Scientist: The target is an OmpR/PhoB-type domain-containing protein from Streptomycetaceae.

Target sequence: MALRYPRLDALFSDHPAPARRPAPRPAPAPGLVVDTEQRTVTVEGRPVTMPYLEFELLAHLVGNPLRVHSRRQLMENVWGRPDSGDSRTVATHIARIRRKLGPGHREAIATVRQIGYKYDPRLARTA

Starting minibinder sequence: NPSGYRPRYMVYRARRGAPPSEARPVDEEFIFERLRDARQLVRDLYWLYGSRPDEYYVIVRLERV

Here is the predicted structure of the unmutated complex.
Amino acid sequence: MALRYPRLDALFSDHPAPARRPAPRPAPAPGLVVDTEQRTVTVEGRPVTMPYLEFELLAHLVGNPLRVHSRRQLMENVWGRPDSGDSRTVATHIARIRRKLGPGHREAIATVRQIGYKYDPRLARTA
Amino acid sequence: NPSGYRPRYMVYRARRGAPPSEARPVDEEFIFERLRDARQLVRDLYWLYGSRPDEYYVIVRLERV
Repeated sequence: MALRYPRLDALFSDHPAPARRPAPRPAPAPGLVVDTEQRTVTVEGRPVTMPYLEFELLAHLVGNPLRVHSRRQLMENVWGRPDSGDSRTVATHIARIRRKLGPGHREAIATVRQIGYKYDPRLARTA
Repeated sequence: NPSGYRPRYMVYRARRGAPPSEARPVDEEFIFERLRDARQLVRDLYWLYGSRPDEYYVIVRLERV
């Protein structure tokens, strides 16, 4: 660990202040607004209606960008239930969200094969 | 496509050896307008839930009535 050492520290943070600001999390793609206080979603200025669990799932993904969430993690964190294995509910809710986000924004919700889903704003294709 | 008609699709979950009438939509309220979106759901289902030997998914093209 220490042998890697000053140069490795420079790769991950400003050297003289190792507790300096972490790299900013990526912002949501331009044109997508998820307001967790009002529980509203706007895509390219247009309000989008989402039922409770679609909103919770979207807000969870967008609020934790680039992180890959397993099916089990999403069941526990969004549905508040253990993953029973017999429900396809995560995949169907992702499909519903993707449809409602529309072209350009649906691409930012990525499937990571055999692992789960992530929100990657770099994959959005916005106007 | 003829003006005014746009194909629609649903994804069904079925079991080999069961009557076709026992197949059920994966999501009873979700009708896809684009085949590629239905295919993406099928890929997600296989990728994240796996496939059982007696289970499969089928995309049904809905007929205009």

The structures and every effect on binding discussed here come from computation, not experiment.

The first mutation is Trp47Ala, in the binder's helix. The tryptophan rests against target Thr111 and Arg113, and its backbone hydrogen-bonds to that of target Gln114. Is a gain, a loss or no change predicted?

Colleague: Essentially no change, so the starting sequence remains the working design. Alanine loses Thr111 but keeps the Arg113 contact and the backbone bond, suggesting that the large ring adds little.

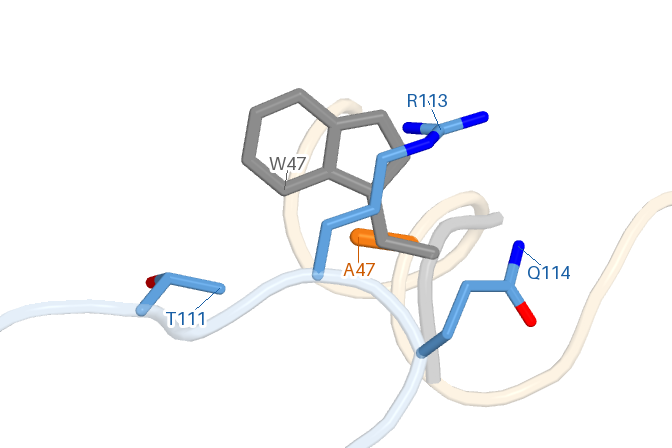
Trp47Ala beside target Thr111, Arg113 and Gln114, with the old side chain gray, the new one orange and target residues blue. These views use one predicted model apiece and draw its polar contacts as dashes; the description keeps to bonds found in a majority of the models.

Scientist: Binder Asp44, in the same helix, forms a salt bridge with target Arg98 and hydrogen bonds with Thr111 and Tyr117. How should Asp44Thr rank against the working design?

Colleague: Below it, with no reliable pose predicted. Threonine is uncharged and probably cannot satisfy all three partners as a carboxylate does.

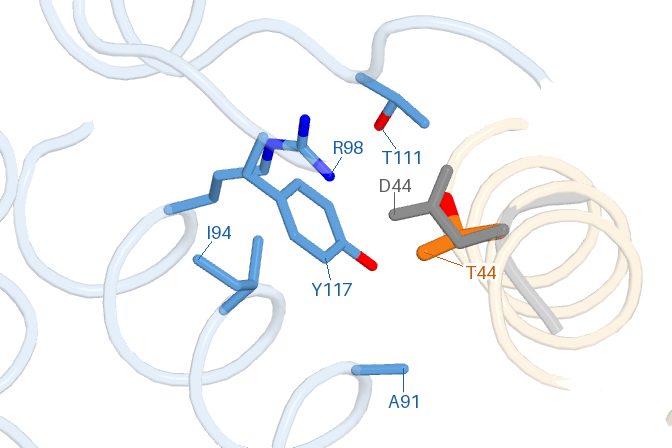
Asp44Thr laid onto the earlier pose, near target Arg98, Thr111 and Tyr117.

Scientist: Binder Val26, in a loop, leans on target Arg88. Is predicted binding weaker or stronger with Val26Ala?

Colleague: Weaker, and the binder's placement becomes uncertain. Valine may support the loop, but one lost contact does not fully explain this.

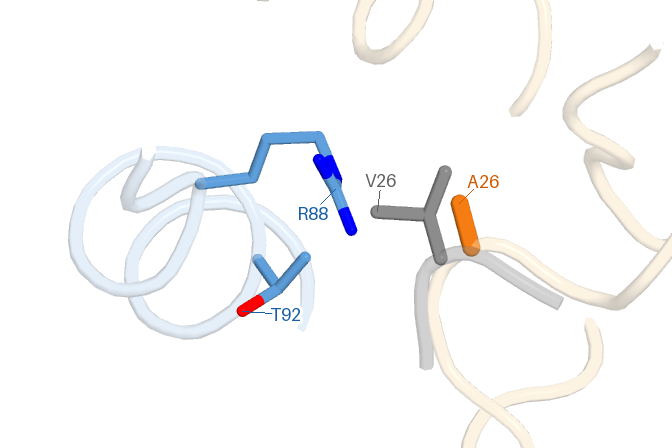
Val26Ala near target Arg88 and Thr92.

Scientist: Binder Phe30, also in that loop, lies against Ala95, Arg96 and Arg99 of a target helix. Gain, loss or no change from Phe30Ser?

Colleague: A predicted gain, and this becomes the working design. Serine only grazes target Thr92, Ala95 and Arg96, while binder Val26 and Glu33 lose their target contacts. The contacts don't explain the gain, though a bulky ring may sit awkwardly on this polar patch.

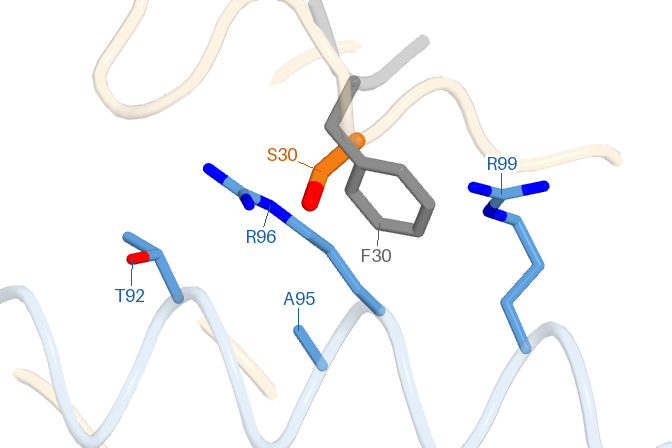
Phe30Ser near target Thr92, Ala95, Arg96 and Arg99.

Scientist: Binder Leu48, in the helix, nestles against target Thr111 and Gln114 through Tyr117, with a backbone hydrogen bond to Arg71. Where does Leu48Phe rank?

Colleague: Below the working design in predicted binding. Phenylalanine keeps those contacts, and binder Tyr49 adds a hydrogen bond to the backbone of target Val90. Nothing there accounts for the loss, but the ring may fit less comfortably.

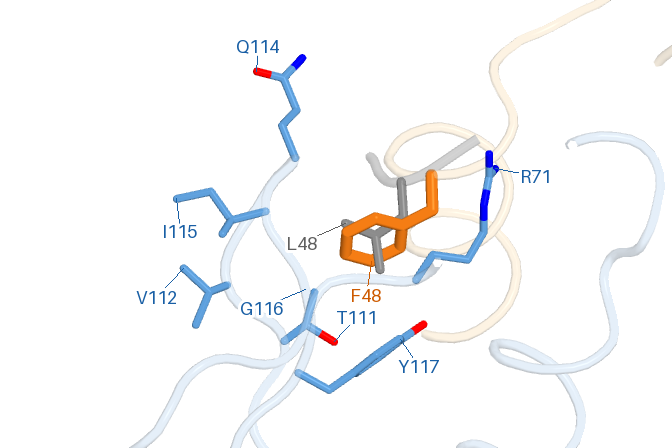
Leu48Phe among target Arg71, Thr111, Gly116 and Tyr117.

Scientist: The binder's loop residue Asp27 touches target Thr92 and forms a salt bridge with Arg96. Weaker or stronger with Asp27Pro?

Colleague: Weaker, the prediction says, and the pose shifts. Proline just brushes target Arg88 and Thr92. Binder residues 28 to 30 now hydrogen-bond to Arg96, but that apparently cannot make up for losing the charge and constraining the loop.

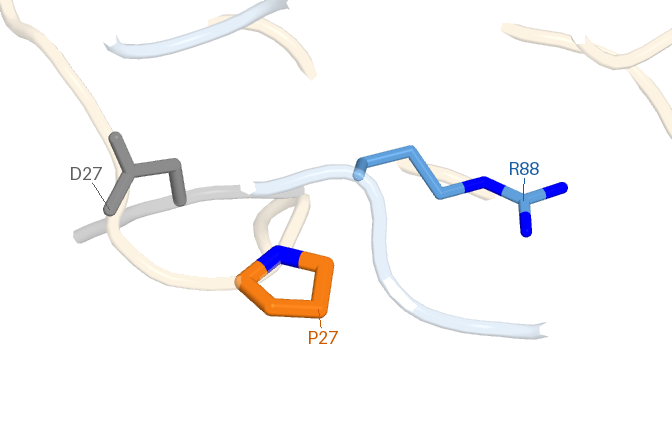
Asp27Pro near target Arg88, with the old binder laid onto the new pose.

Scientist: Binder Trp47 currently touches target Arg113 and bonds to the Gln114 backbone. Does Trp47Glu bring a gain, a loss or no change?

Colleague: No real change is predicted, so tryptophan stays. Glutamate makes a salt bridge with Arg113 but loses the backbone bond. With alanine also tolerated, this position seems undemanding.

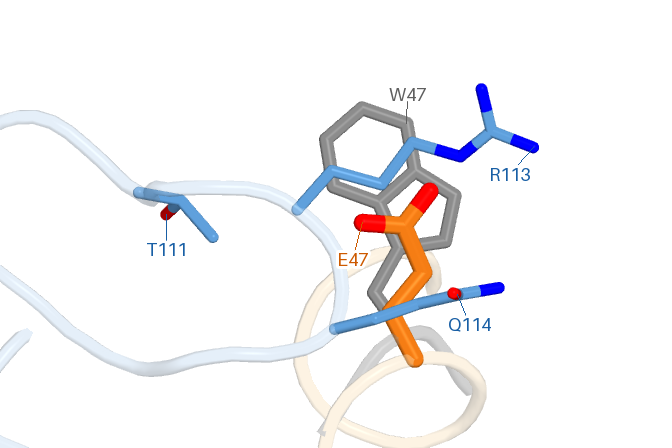
Trp47Glu beside target Thr111, Arg113 and Gln114.

Scientist: Binder Phe32, in the loop, covers target Ala95. How does Phe32Met compare with the working design?

Colleague: It is predicted to rank lower. Methionine leaves Ala95 and makes only glancing contact with target Arg99. A flat, rigid ring probably covers the small alanine better than a flexible chain.

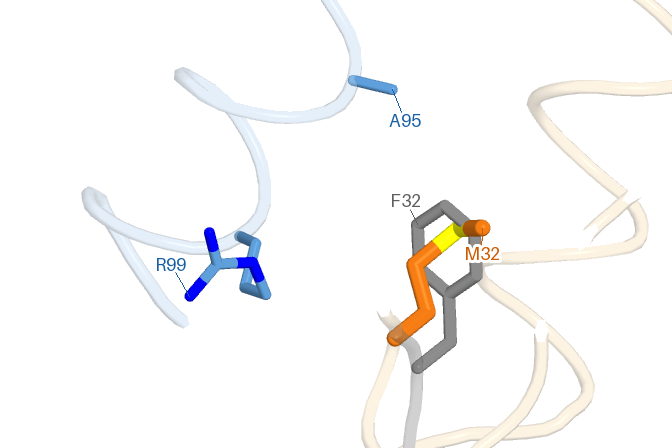
Phe32Met near target Ala95 and Arg99.

Scientist: Back to binder Asp44, with its bonds to target Arg98, Thr111 and Tyr117. Weaker or stronger with Asp44Leu?

Colleague: Far weaker in the prediction, with no dependable pose. Leucine offers neither charge nor side-chain hydrogen bonding. Together with the threonine result, that suggests the carboxylate anchors the binder.

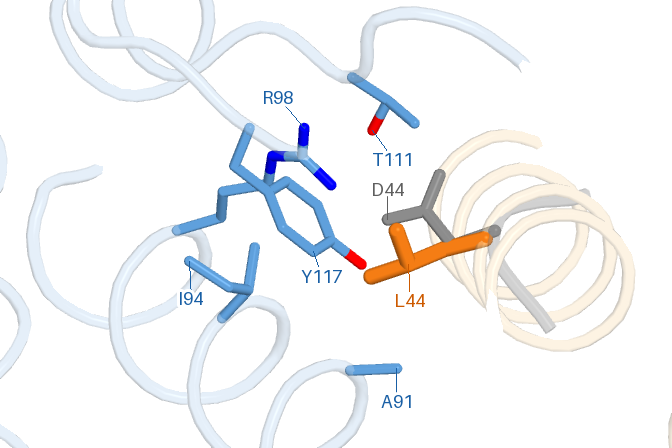
Asp44Leu laid onto the earlier pose, near target Arg98, Thr111 and Tyr117.

Scientist: Next is Phe32Tyr + Leu41Gln + Leu48Phe. Binder Phe32 touches target Ala95, Leu41 in the helix touches Ala91 and Ala95, and Leu48 sits by Thr111 and Tyr117. Gain, loss or no change?

Colleague: A large predicted loss, and the pose is unresolved. Leu48Phe was unfavorable alone, and adding polar groups over two target alanines could cost more, but the three contributions cannot be separated.

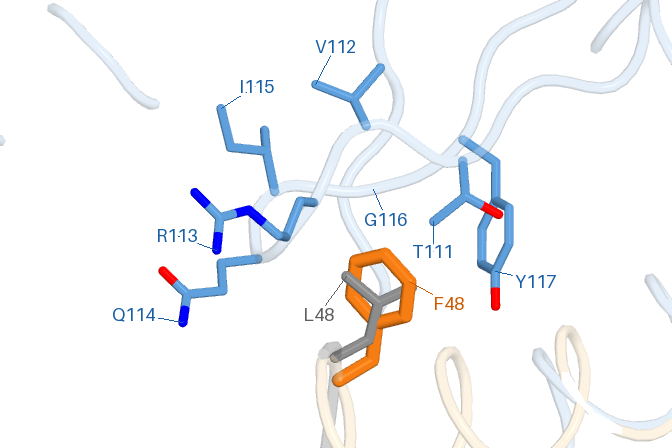
Leu48Phe, one of the three mutations, near target Thr111, Gly116 and Tyr117.

Scientist: Binder Leu48 still contacts target Arg71, Thr111 and Gln114 through Tyr117. Where would Leu48Ile rank?

Colleague: Above the working design in predicted binding, so it takes over. Isoleucine keeps the backbone bond and sits against target Arg71, Thr111, Gly116 and Tyr117, releasing Gln114 and Ile115. Binder Tyr49 bonds to the target's Val90 backbone, but it did so with phenylalanine too, so side-chain shape is the likelier explanation.

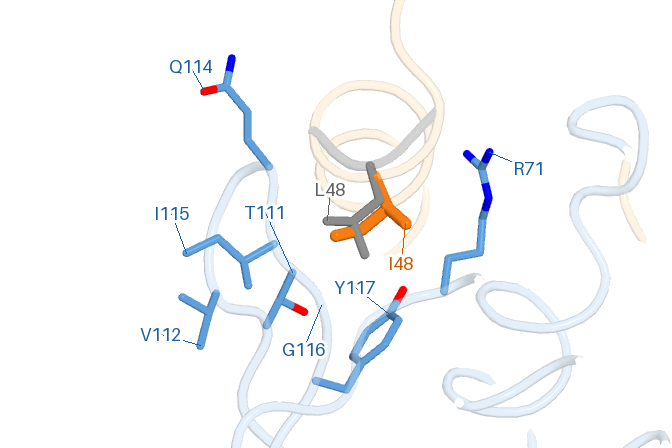
Leu48Ile among target Arg71, Thr111, Gly116 and Tyr117.

Scientist: Binder Arg52, in the loop after the helix, pairs with target Asp86 but lies near the like-charged Arg88. Weaker or stronger with Arg52Lys?

Colleague: Neither, by prediction, and arginine stays. Lysine keeps both the salt bridge and the unfavorable neighbor, as expected for a swap that preserves charge.

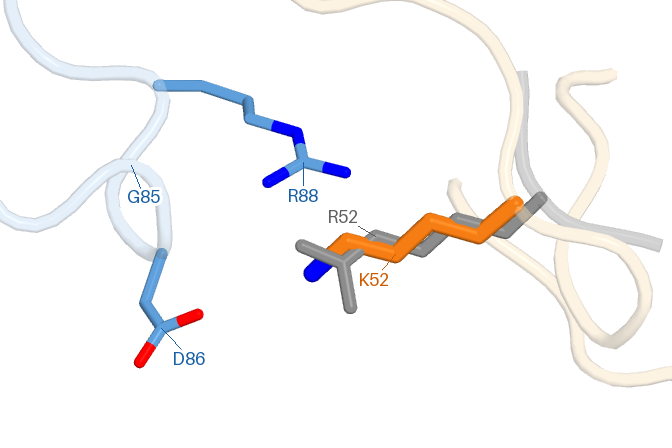
Arg52Lys near target Asp86 and Arg88.

Scientist: Binder Gln40, in the helix, rests on target Arg98. Gain, loss or no change from Gln40Glu?

Colleague: A predicted gain, which gives a new working design. Glutamate keeps that contact and adds a salt bridge to target Arg106, while binder Arg43 gains a hydrogen bond to target Thr111. A negative charge of nearly the same size plausibly suits the two arginines.

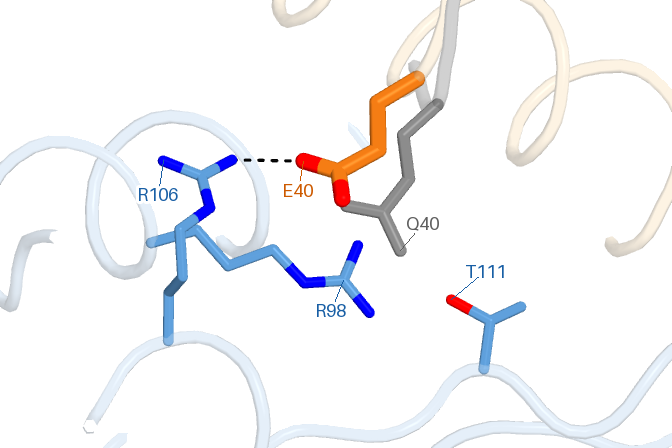
Gln40Glu near target Arg98, Arg106 and Thr111.

Scientist: Binder Ile48 lies against target Arg71, Thr111, Gly116 and Tyr117. How should Ile48Phe rank?

Colleague: Far below the working design, according to the prediction. The ring reaches target Gln114 and Ile115, but binder Trp47 loses its backbone bond to Gln114, and binder Tyr49 loses its hold on target Val90 and Ala91. The extra bulk may push these neighbors out of place.

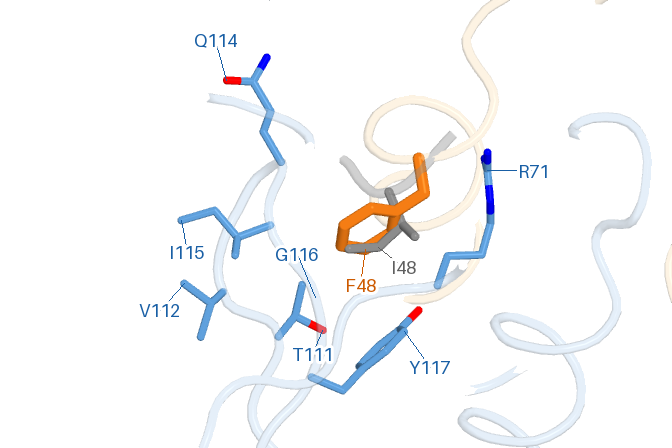
Ile48Phe among target Arg71, Thr111, Gln114, Ile115 and Tyr117.

Scientist: Binder Asp37, in the helix, has a salt bridge to target Arg106. Weaker or stronger with Asp37Ala?

Colleague: Neither is predicted, so aspartate is kept. Alanine hardly reaches Arg106. Binder Glu40 also pairs with that arginine, which may make this bridge dispensable.

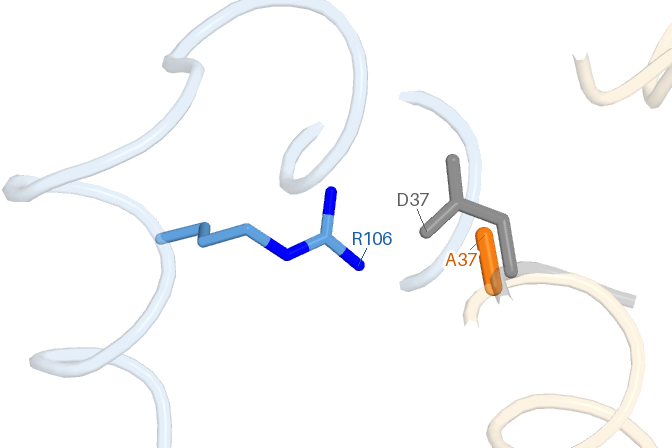
Asp37Ala near target Arg106.

Scientist: Now Arg13Leu + Ile48Glu + Arg52Lys. Binder Arg13, on the first strand, hydrogen-bonds to the target's Asp86 backbone. It and binder Arg52 lie near target Arg88, while Ile48 fills its site by Thr111 and Tyr117. Gain, loss or no change?

Colleague: A large predicted loss. Leu13 touches target Arg88 and Lys52 pairs with Asp86. Glu48 keeps target Arg71 and Tyr117 but loses Thr111 and Gly116, and binder Asp44 loses its bond to Tyr117. Arg52Lys was neutral earlier, and I suspect the new charge beside Asp44, though Ile48Glu is never tested alone.

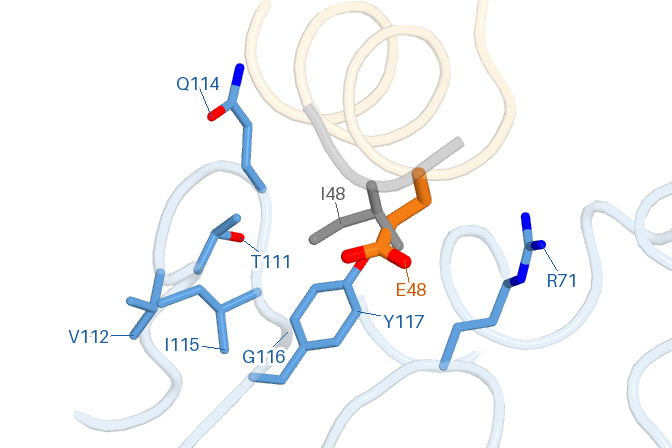
Ile48Glu, one of the three mutations, near target Arg71, Thr111 and Tyr117.

Scientist: Binder Glu40 touches target Arg98 and pairs with Arg106. Where does Glu40Tyr stand against the working design?

Colleague: Lower in predicted binding. Tyrosine finds no lasting contact with the target. Since glutamate also outranked glutamine, charge is probably what this position contributes.

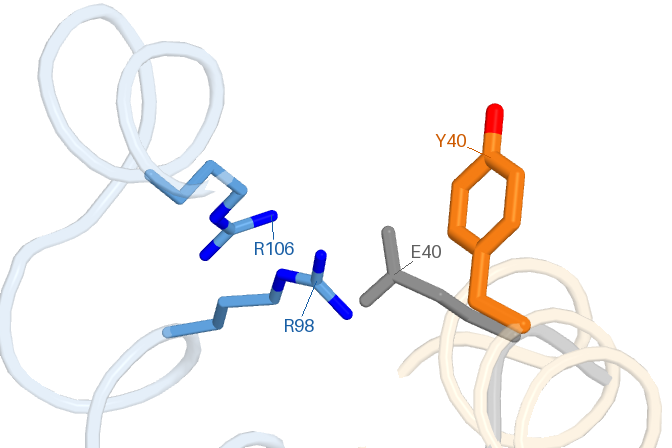
Glu40Tyr near target Arg98 and Arg106.

Scientist: Next is Arg13Met + Ser30Asn + Leu45Ile. Binder Arg13 bonds to the target's Asp86 backbone near Arg88, Ser30 skims target Thr92 and Arg96, and Leu45 in the helix leans on target Arg88. Weaker or stronger?

Colleague: Stronger in the prediction, and all three join the working design. Asn30 hydrogen-bonds to target Arg99 and the backbones of Thr92 and Arg96, and touches Ala95. Met13 has no persistent target contact but removes a positive charge near Arg88, which Ile45 still touches. Binder Glu40 adds a bridge to target Arg98. The new bonds and reduced repulsion could both help, but no single mutation can be credited.

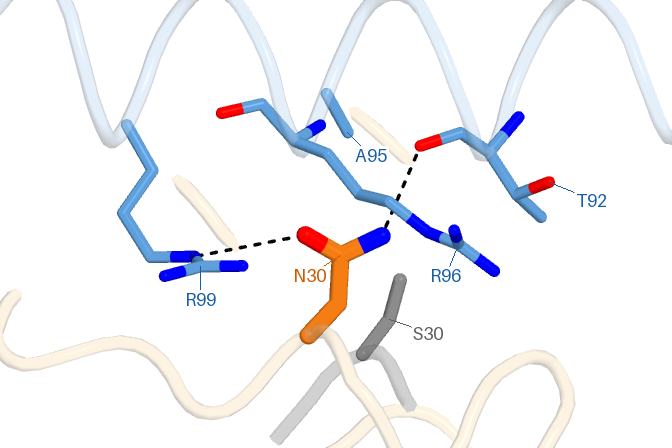
Ser30Asn, one of the three mutations, near target Thr92, Ala95, Arg96 and Arg99.

Scientist: Binder Arg52 pairs with target Asp86, close to Arg88. Gain, loss or no change from Arg52Ala?

Colleague: About the same predicted binding, so the working design stands. Alanine makes no sustained target contact, and losing the attraction and the repulsion together may roughly cancel out.

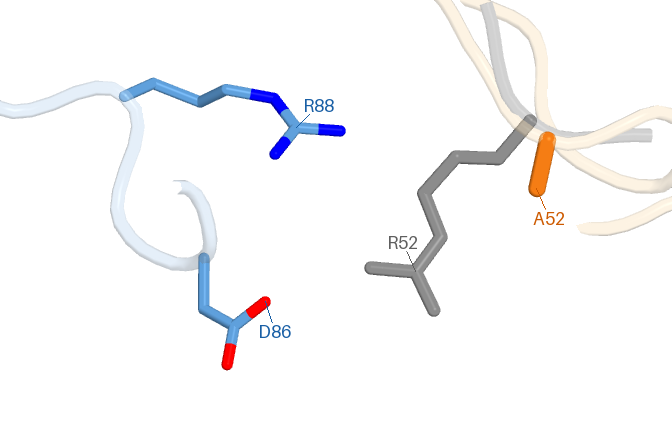
Arg52Ala near target Asp86 and Arg88.

Scientist: Which design is best overall?

Colleague: The one carrying Arg13Met + Phe30Asn + Gln40Glu + Leu45Ile + Leu48Ile. It has a confidently modelled interface and is predicted to bind far better than the start.

Final sequence: NPSGYRPRYMVYMARRGAPPSEARPVDEENIFERLRDARELVRDIYWIYGSRPDEYYVIVRLERV

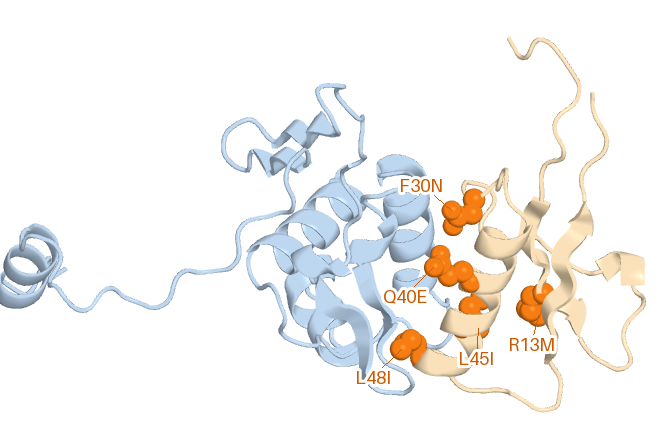
The final complex, with the target pale blue, the binder pale orange and side chains that differ from the start as orange spheres.

Scientist: So what does this target want from a binder?

Colleague: The predictions favor well-placed acids against its arginine-rich face. Binder Asp44 appears central, engaging target Arg98, Thr111 and Tyr117. Glu40 pairs with target Arg98 and Arg106, and Asp27 with Arg96.

They also favor nonpolar side chains of the right shape: isoleucine at binder position 48 against target Thr111, Gly116 and Tyr117, and phenylalanine at 32 over target Ala95. Binder Leu41 and Tyr49 add packing, though neither is varied alone. Position 30 prefers a small polar residue to phenylalanine, while 37, 47 and 52 tolerate alanine.

The predictions argue against removing the acids at 27, 40 or 44, shrinking Val26, or placing phenylalanine, and possibly a charge, at 48. Extra contacts alone do not guarantee better predicted binding.